Q: A loop tryptophan, flanked by an aspartate and a proline, marks this site on bacterial glutaredoxin. The binder is a minibinder of 68 residues with three helices.

Target sequence: MQRDLEKVLQSIDEDVKKHPVILYMKGTKLMPVCGFSSQVIAVLNSLGIDFETRNILDDEDLRAAIKVYSDWPTLPQLYVNAEFVGGCDIVIELFESGELEQIISKQSV

Starting binder: PERLRRLQRERRPPAAYKRAWPRIEAALRRVFERLGGPVSRRAYYQFSDSLQQYFYLAWSARARLRAR

In silico complex, binder last:
Amino acid sequence: MQRDLEKVLQSIDEDVKKHPVILYMKGTKLMPVCGFSSQVIAVLNSLGIDFETRNILDDEDLRAAIKVYSDWPTLPQLYVNAEFVGGCDIVIELFESGELEQIISKQSV
Amino acid sequence: PERLRRLQRERRPPAAYKRAWPRIEAALRRVFERLGGPVSRRAYYQFSDSLQQYFYLAWSARARLRAR
């Protein structure tokens, strides 16, 4: 049991900075258990992107903290280059417009 | 970049939504407990988060129509 929300928030901050693309989701990459989570996985797979996942159903403290960290109430949540991108609806919209691929492949200038 | 930030801003639920949801979730938990079924924490959170996502989508669609 996590005793300090701030420690969990710090761990999230470290993870999003460590992994260029990370998805907080319901289920695992191999076995998503939510249609919204599986849609985001399908999008990332169609772009051929390596990505990290965290299953919030296995970690109650993470589930609560990730919603505070992004100030976003729903799962899934996608982060790219340490920036919150959005949940399922925003990710799908960006994918359909071609902008998501641009965001993921963008290099520092 | 600018469109992403605009989408996030327009679709972020207001503070009132954030404050209300924990109370809704607590009420749902109490109902499941009274029903006496074998509700695991995993199953409950999967259900509760799915319901929250559907509620968000309904709210989000209304917000977009109002911005028209």

How do the two meet?

A: Every structure and outcome here is a computed prediction, not a measurement. The binder's first helix lies against target Val85, Ile90 and Glu93, and the following loop meets target Trp72 and Pro73. Its second helix forms salt bridges to target Asp71 and Arg63. Its third runs from target Glu60, past Lys26 and Lys67, to Phe36 and Asp89.

Q: What happens with Gln46Arg and Asp49Ser in the binder's third helix?

A: The variant ranks far worse than the start. Binder Asp49 pairs with target Arg63 and Lys67, while binder Gln46 hydrogen-bonds to target Lys26 and Val33. The variant cannot be placed reliably, but removing an acid and adding a base probably suits this positive patch poorly.

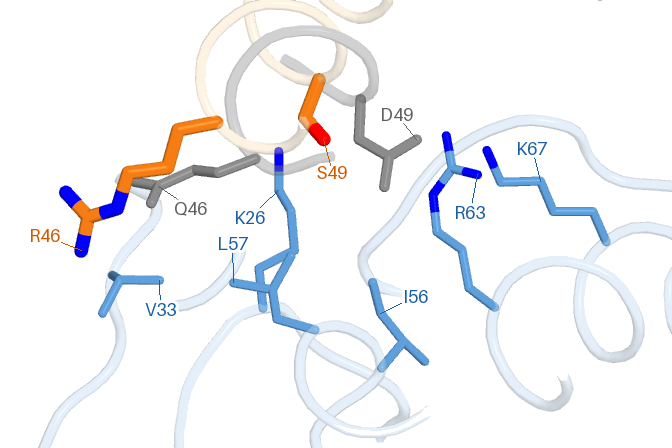
Asp49Ser and Gln46Arg laid onto the earlier pose near target Lys26, Arg63 and Lys67, with old side chains gray, new ones orange and target residues blue. In every panel, a dashed line is a polar contact in that particular model; only those that persist from model to model count as bonds in the text.

Q: And Arg11Ala in the first helix with Tyr45Phe in the third?

A: That pair ranks worse than the start. Alanine cannot make binder Arg11's salt bridges to target Asp89 and Glu93, and phenylalanine lacks the hydroxyl of binder Tyr45, which hydrogen-bonds to target Glu60. The new pose is uncertain, and either loss could matter.

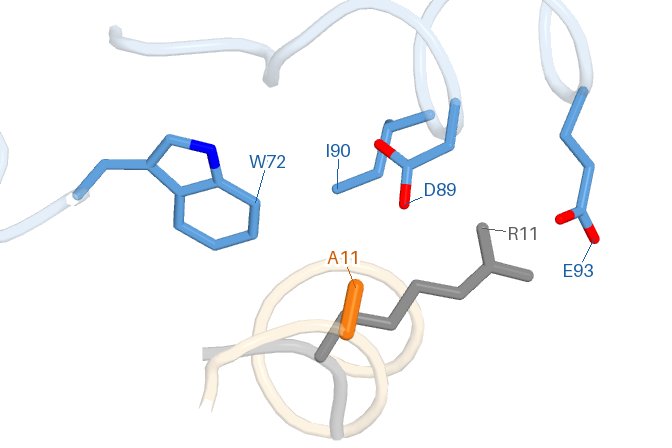
Arg11Ala beside target Trp72, Asp89, Ile90 and Glu93.

Q: What about Arg41Trp and Tyr54Lys, both in the third helix?

A: This also ranks worse, with no dependable pose. In the start, binder Arg41 pairs with target Glu60 and binder Tyr54 rests on target Phe36. The changes plausibly spoil a charge pair and an aromatic contact together.

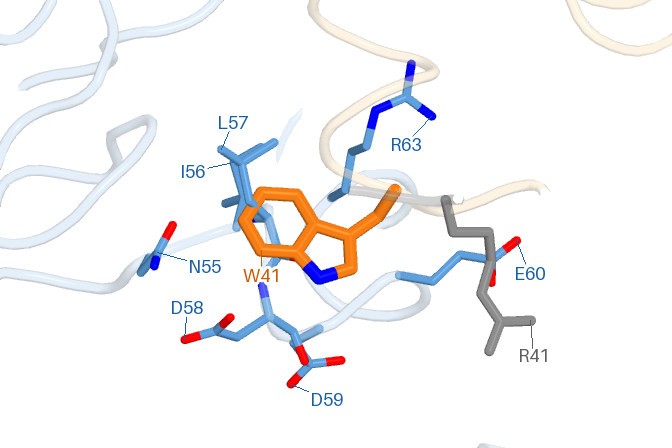
Arg41Trp laid onto the earlier pose near target Asp58, Glu60 and Arg63.

Q: How do Ser48Lys and Leu57Val fare in that helix?

A: They rank worse, so the start remains the current lead. Binder Ser48 only grazes target Arg63, while binder Leu57 lies against target Phe36 and Asp89. Lysine might repel the arginine and valine might fall short, though the model is too uncertain to show either.

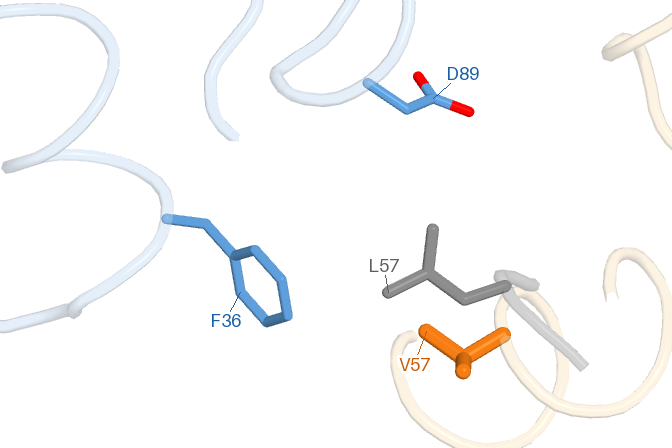
Leu57Val with target Phe36 and Asp89.

Q: What does Gln46His with Ser48Val do?

A: It ranks better, and both changes carry forward into the current lead. Binder His46 keeps glutamine's backbone hydrogen bond to target Lys26 and its packing against target Val33 and Leu57. It gives up a bond to the backbone of target Val33, but gains packing and a further hydrogen bond with Lys26. Binder Val48 still only brushes target Arg63, so histidine seems the likelier contributor, though it is not isolated.

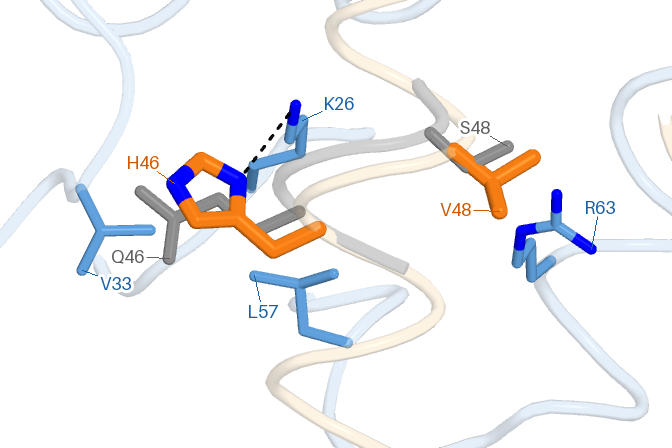
Gln46His and Ser48Val with target Lys26, Val33, Leu57 and Arg63.

Q: What of Pro1Val at the binder's tip, Gln8Glu in the first helix and Lys18Arg in the second?

A: Together they rank worse than the current lead. Binder Gln8 hydrogen-bonds to the backbone of target Phe84 and Val85, whereas glutamate hardly engages that strand, perhaps because it lacks the amide's donor group. Binder position 1 stays without a stable contact, and Arg18 preserves the salt bridge to target Asp71, so suspicion falls on Gln8Glu.

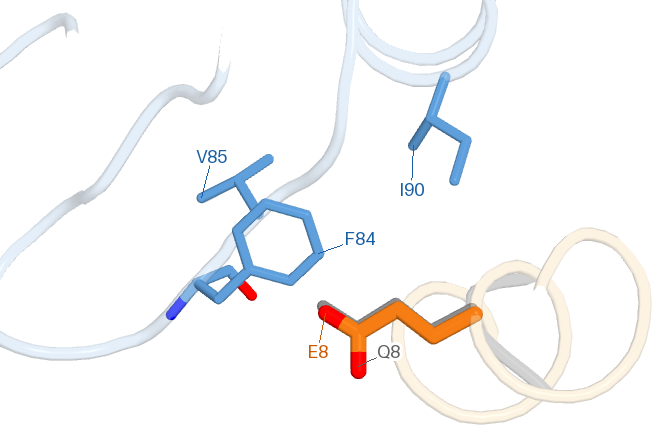
Gln8Glu beside target Phe84, Val85 and Ile90.

Q: And Arg11Gln with Gln52Arg in the third helix?

A: The ranking is far worse, and no trustworthy pose emerges. Binder Arg11 loses the charge that pairs with target Asp89 and Glu93. Binder Gln52 hydrogen-bonds to target Lys67 and the backbone of Pro73, so arginine there could bring like charges together.

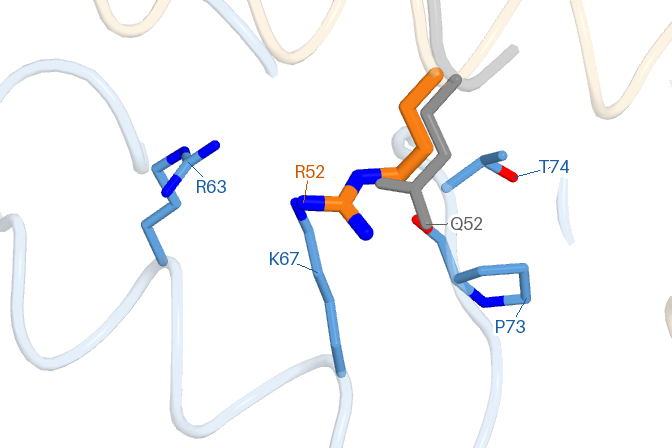
Gln52Arg among target Arg63, Lys67, Pro73 and Thr74.

Q: What follows from Gln53Asn and Arg62Tyr, further along the third helix?

A: The variant ranks about the same and is not kept. Binder Asn53 still sits against target Phe36 and Thr74, exchanging a hydrogen bond to Thr74 for one to the backbone of target Leu75, apparently an even trade. Neither residue at binder position 62 holds a lasting contact.

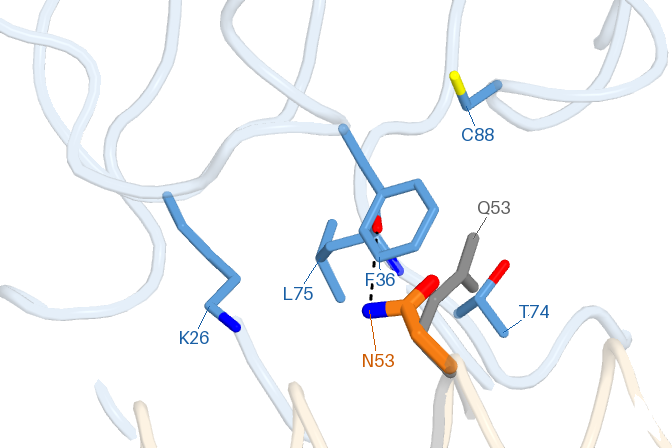
Gln53Asn with target Phe36, Thr74 and Leu75.

Q: How about Glu25Val in the second helix with Gln52Ser?

A: That ranks far worse. Valine cannot form binder Glu25's salt bridge to target Arg63, and serine is probably too short to link target Lys67 and Pro73 as glutamine does. Without a reliable pose, the new contacts are unknown.

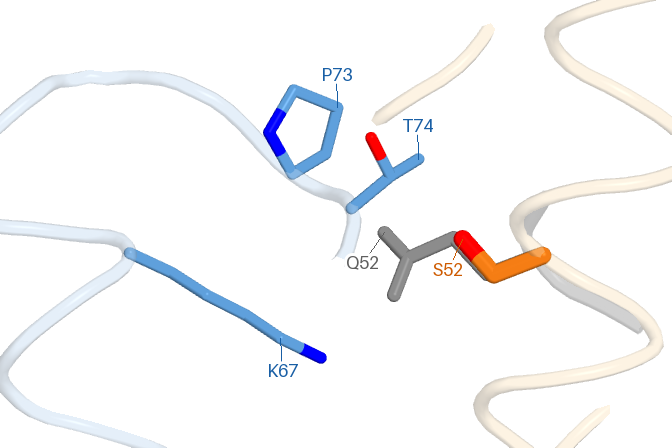
Gln52Ser near target Lys67, Pro73 and Thr74.

Q: What happens with Leu4Met, Pro22Gly and Gln53Glu, one in each helix?

A: This variant ranks better and becomes the current lead. Where binder Leu4 meets target Val85, the longer, flexible methionine also reaches Leu94 and Ile103, plausibly covering that hydrophobic patch more fully. Binder Glu53 retains glutamine's contacts with target Phe36 and Thr74, and position 22 stays off the interface. No single change can be credited. Binder Glu25's bridge to target Arg63 is among the contacts lost, which suggests it is dispensable.

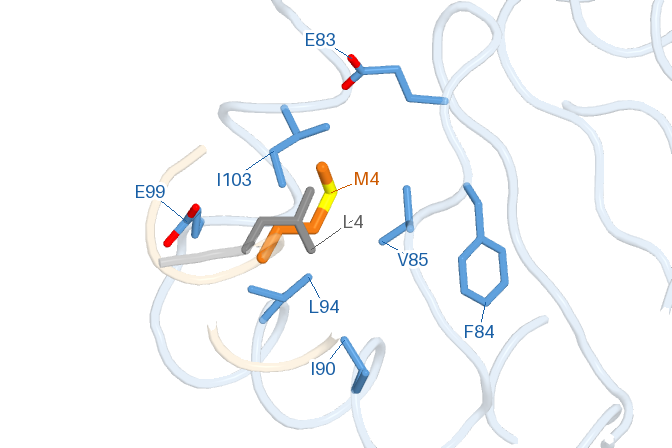
Leu4Met with target Val85, Leu94 and Ile103.

Q: And Pro1His with Tyr56Gln in the third helix?

A: It ranks far worse than the current lead. Binder Tyr56 lies against target Trp72, Thr74 and Asp89 and hydrogen-bonds to that aspartate. Glutamine keeps the first two contacts but loses Asp89. Binder His1 settles against target Ile103, which proline only skims, so the missing tyrosine is the more plausible cause.

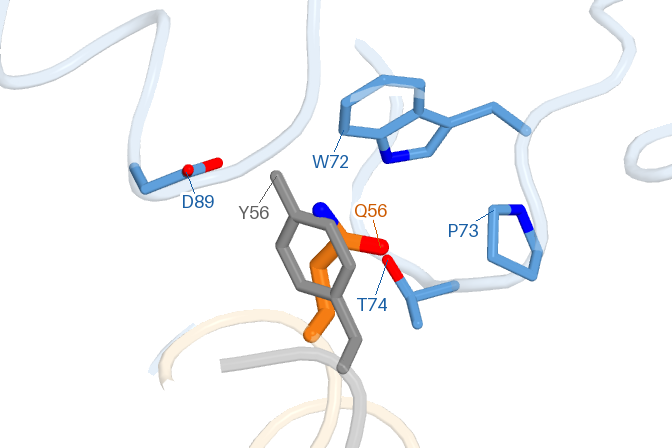
Tyr56Gln beside target Trp72, Thr74 and Asp89.

Q: What do Lys18Arg and Arg62Tyr do as a pair?

A: They rank better, and both join the current lead. Binder Arg18 keeps the salt bridge to target Asp71 and adds a hydrogen bond to its backbone, as arginine's several donor groups allow. Binder Tyr62 has no persistent target contact. The extra bond may help, but neither change is isolated, and the earlier variant containing Arg18 shows only the salt bridge.

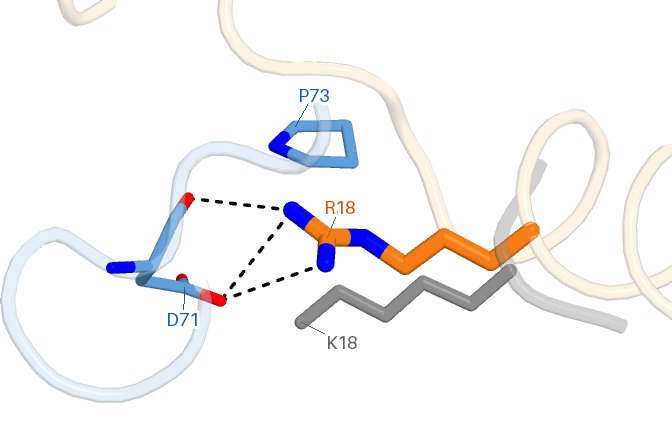
Lys18Arg with target Asp71 and Pro73.

Q: How does Ser50Gln, in the third helix, fare with Tyr56Gln?

A: Far worse than the current lead. Binder position 50 trades its hydrogen bond to target Lys26 for packing against Phe36. Binder Gln56 rests on target Thr74 instead of Trp72 and Asp89. A new bond from binder Ser60 to target Asp89 apparently does not compensate.

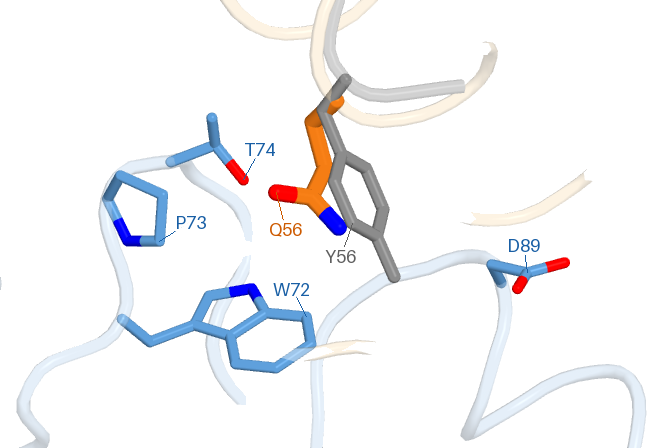
Tyr56Gln among target Trp72, Pro73, Thr74 and Asp89.

Q: And Pro1His with Tyr56Gln again, now on this lead?

A: Once more the pair ranks far worse. Binder His1 reaches target Ile103, and binder Gln56 touches target Trp72 and Thr74 but loses Asp89. Every Tyr56Gln variant shares that loss, suggesting that the ring's reach and its hydroxyl matter.

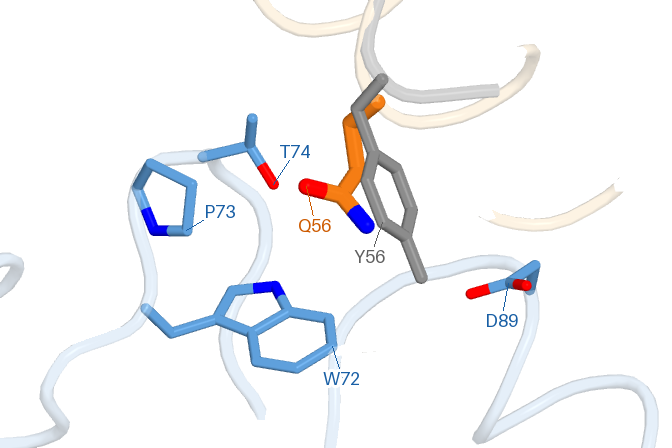
Tyr56Gln near target Trp72, Thr74 and Asp89.

Q: What if Pro1His accompanies Gln52Leu?

A: The result ranks far worse. Binder Leu52 keeps contact with target Pro73, but loses Thr74 and the hydrogen bond to Lys67. A nonpolar side chain probably serves that charged lysine badly. Binder His1 again meets target Ile103 and may share the blame.

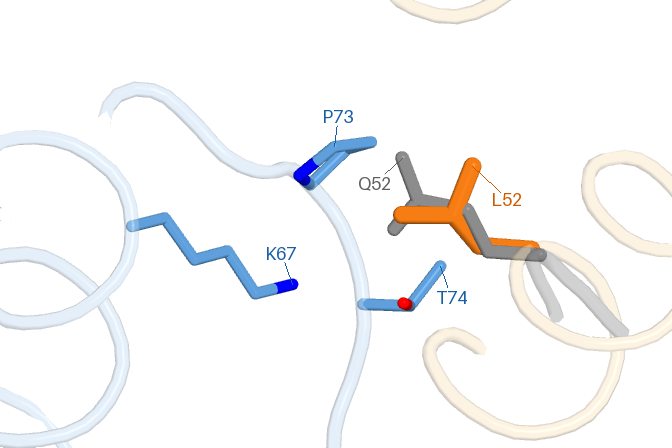
Gln52Leu with target Lys67, Pro73 and Thr74.

Q: What about Leu7Asn in the first helix and Leu57Ser in the third?

A: These rank far worse. Binder Leu7 covers target Ile90, Glu93 and Leu94, while asparagine retains only Ile90. Binder Ser57 scarcely reaches target Phe36 and loses Asp89. Both polar replacements probably leave hydrophobic surface uncovered.

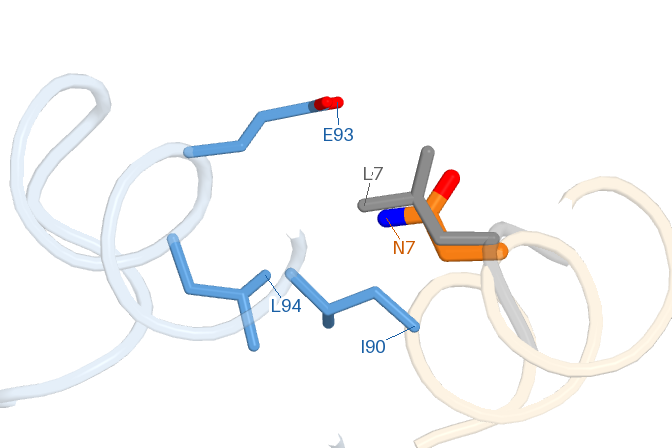
Leu7Asn beside target Ile90, Glu93 and Leu94.

Q: And Ser50Gln combined with Gln52Leu?

A: This combination ranks far worse too. Binder Gln50 makes only glancing contacts, and binder Leu52 holds just target Pro73. Target Lys26 and Lys67 each lose a hydrogen-bond partner, which may explain the drop.

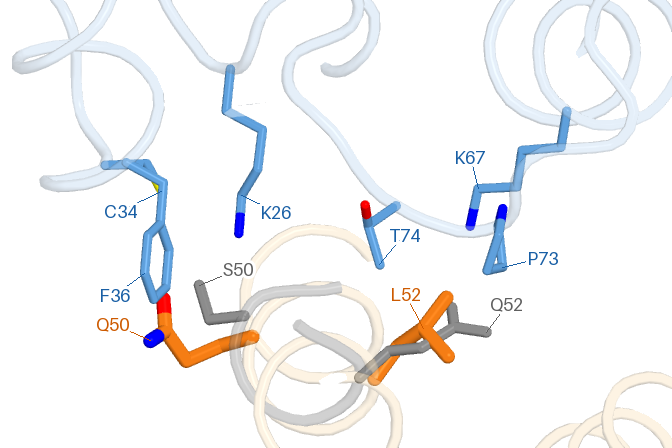
Gln52Leu and Ser50Gln with target Lys26, Phe36, Lys67 and Pro73.

Q: How do Pro1Leu and Arg41Asn fare?

A: They rank far worse, leaving the current lead in place. Binder Leu1, like proline, hardly meets the target. Binder Asn41 still touches and hydrogen-bonds to target Glu60, but the salt bridge is gone. Losing the charge may matter, although these modest contact shifts do not fully explain so large a fall.

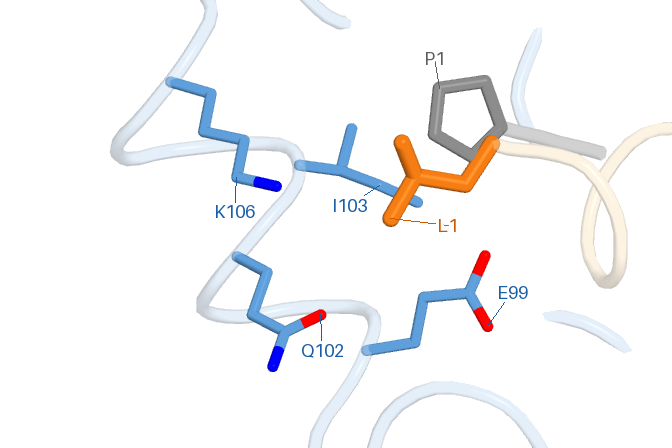
Pro1Leu near target Glu99, Ile103 and Lys106.

Q: Which design is best overall?

A: The one carrying Leu4Met, Lys18Arg, Pro22Gly, Gln46His, Ser48Val, Gln53Glu and Arg62Tyr. It ranks far better than the start, and its interface is predicted with confidence.

Final binder: PERMRRLQRERRPPAAYRRAWGRIEAALRRVFERLGGPVSRRAYYHFVDSLQEYFYLAWSAYARLRAR

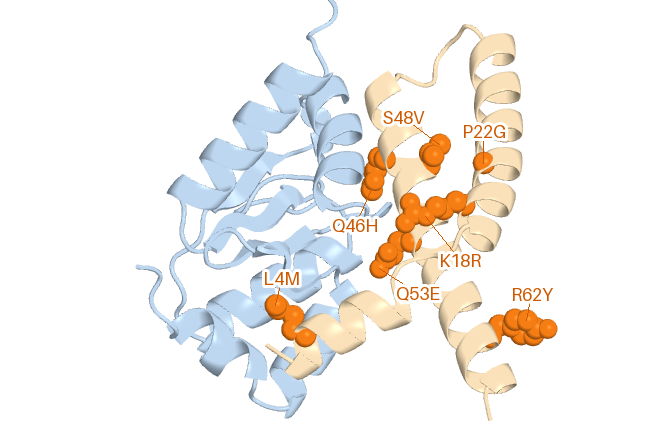
The whole final complex, with the target pale blue, the binder pale orange and side chains that differ from the start as orange spheres.

Q: So what does this target want from a binder?

A: The changes come in groups, so each position's role is an inference. The predictions favor matched charges: binder Arg11 facing target Asp89 and Glu93, binder Arg18 facing target Asp71, and binder Arg41 facing target Glu60. Around the target's positive Lys26, Arg63 and Lys67, they favor the binder's acidic Asp49 and hydrogen-bonding His46, Ser50 and Gln52.

They also favor hydrophobic cover, with binder Met4 and Leu7 over target Val85, Ile90 and Leu94, and binder Tyr54 and Leu57 over target Phe36. Binder Tyr56 offers a ring to target Trp72 and a hydrogen bond to Asp89, while binder Gln8 offers an amide to the target's strand backbone. Binder position 53 appears more tolerant, accepting glutamine, asparagine or glutamate.

The predictions argue against adding positive charge near the target's basic patch, neutralizing binder Arg11 or Arg41, shrinking the packing leucines or making them polar, and replacing binder Gln52 or Tyr56.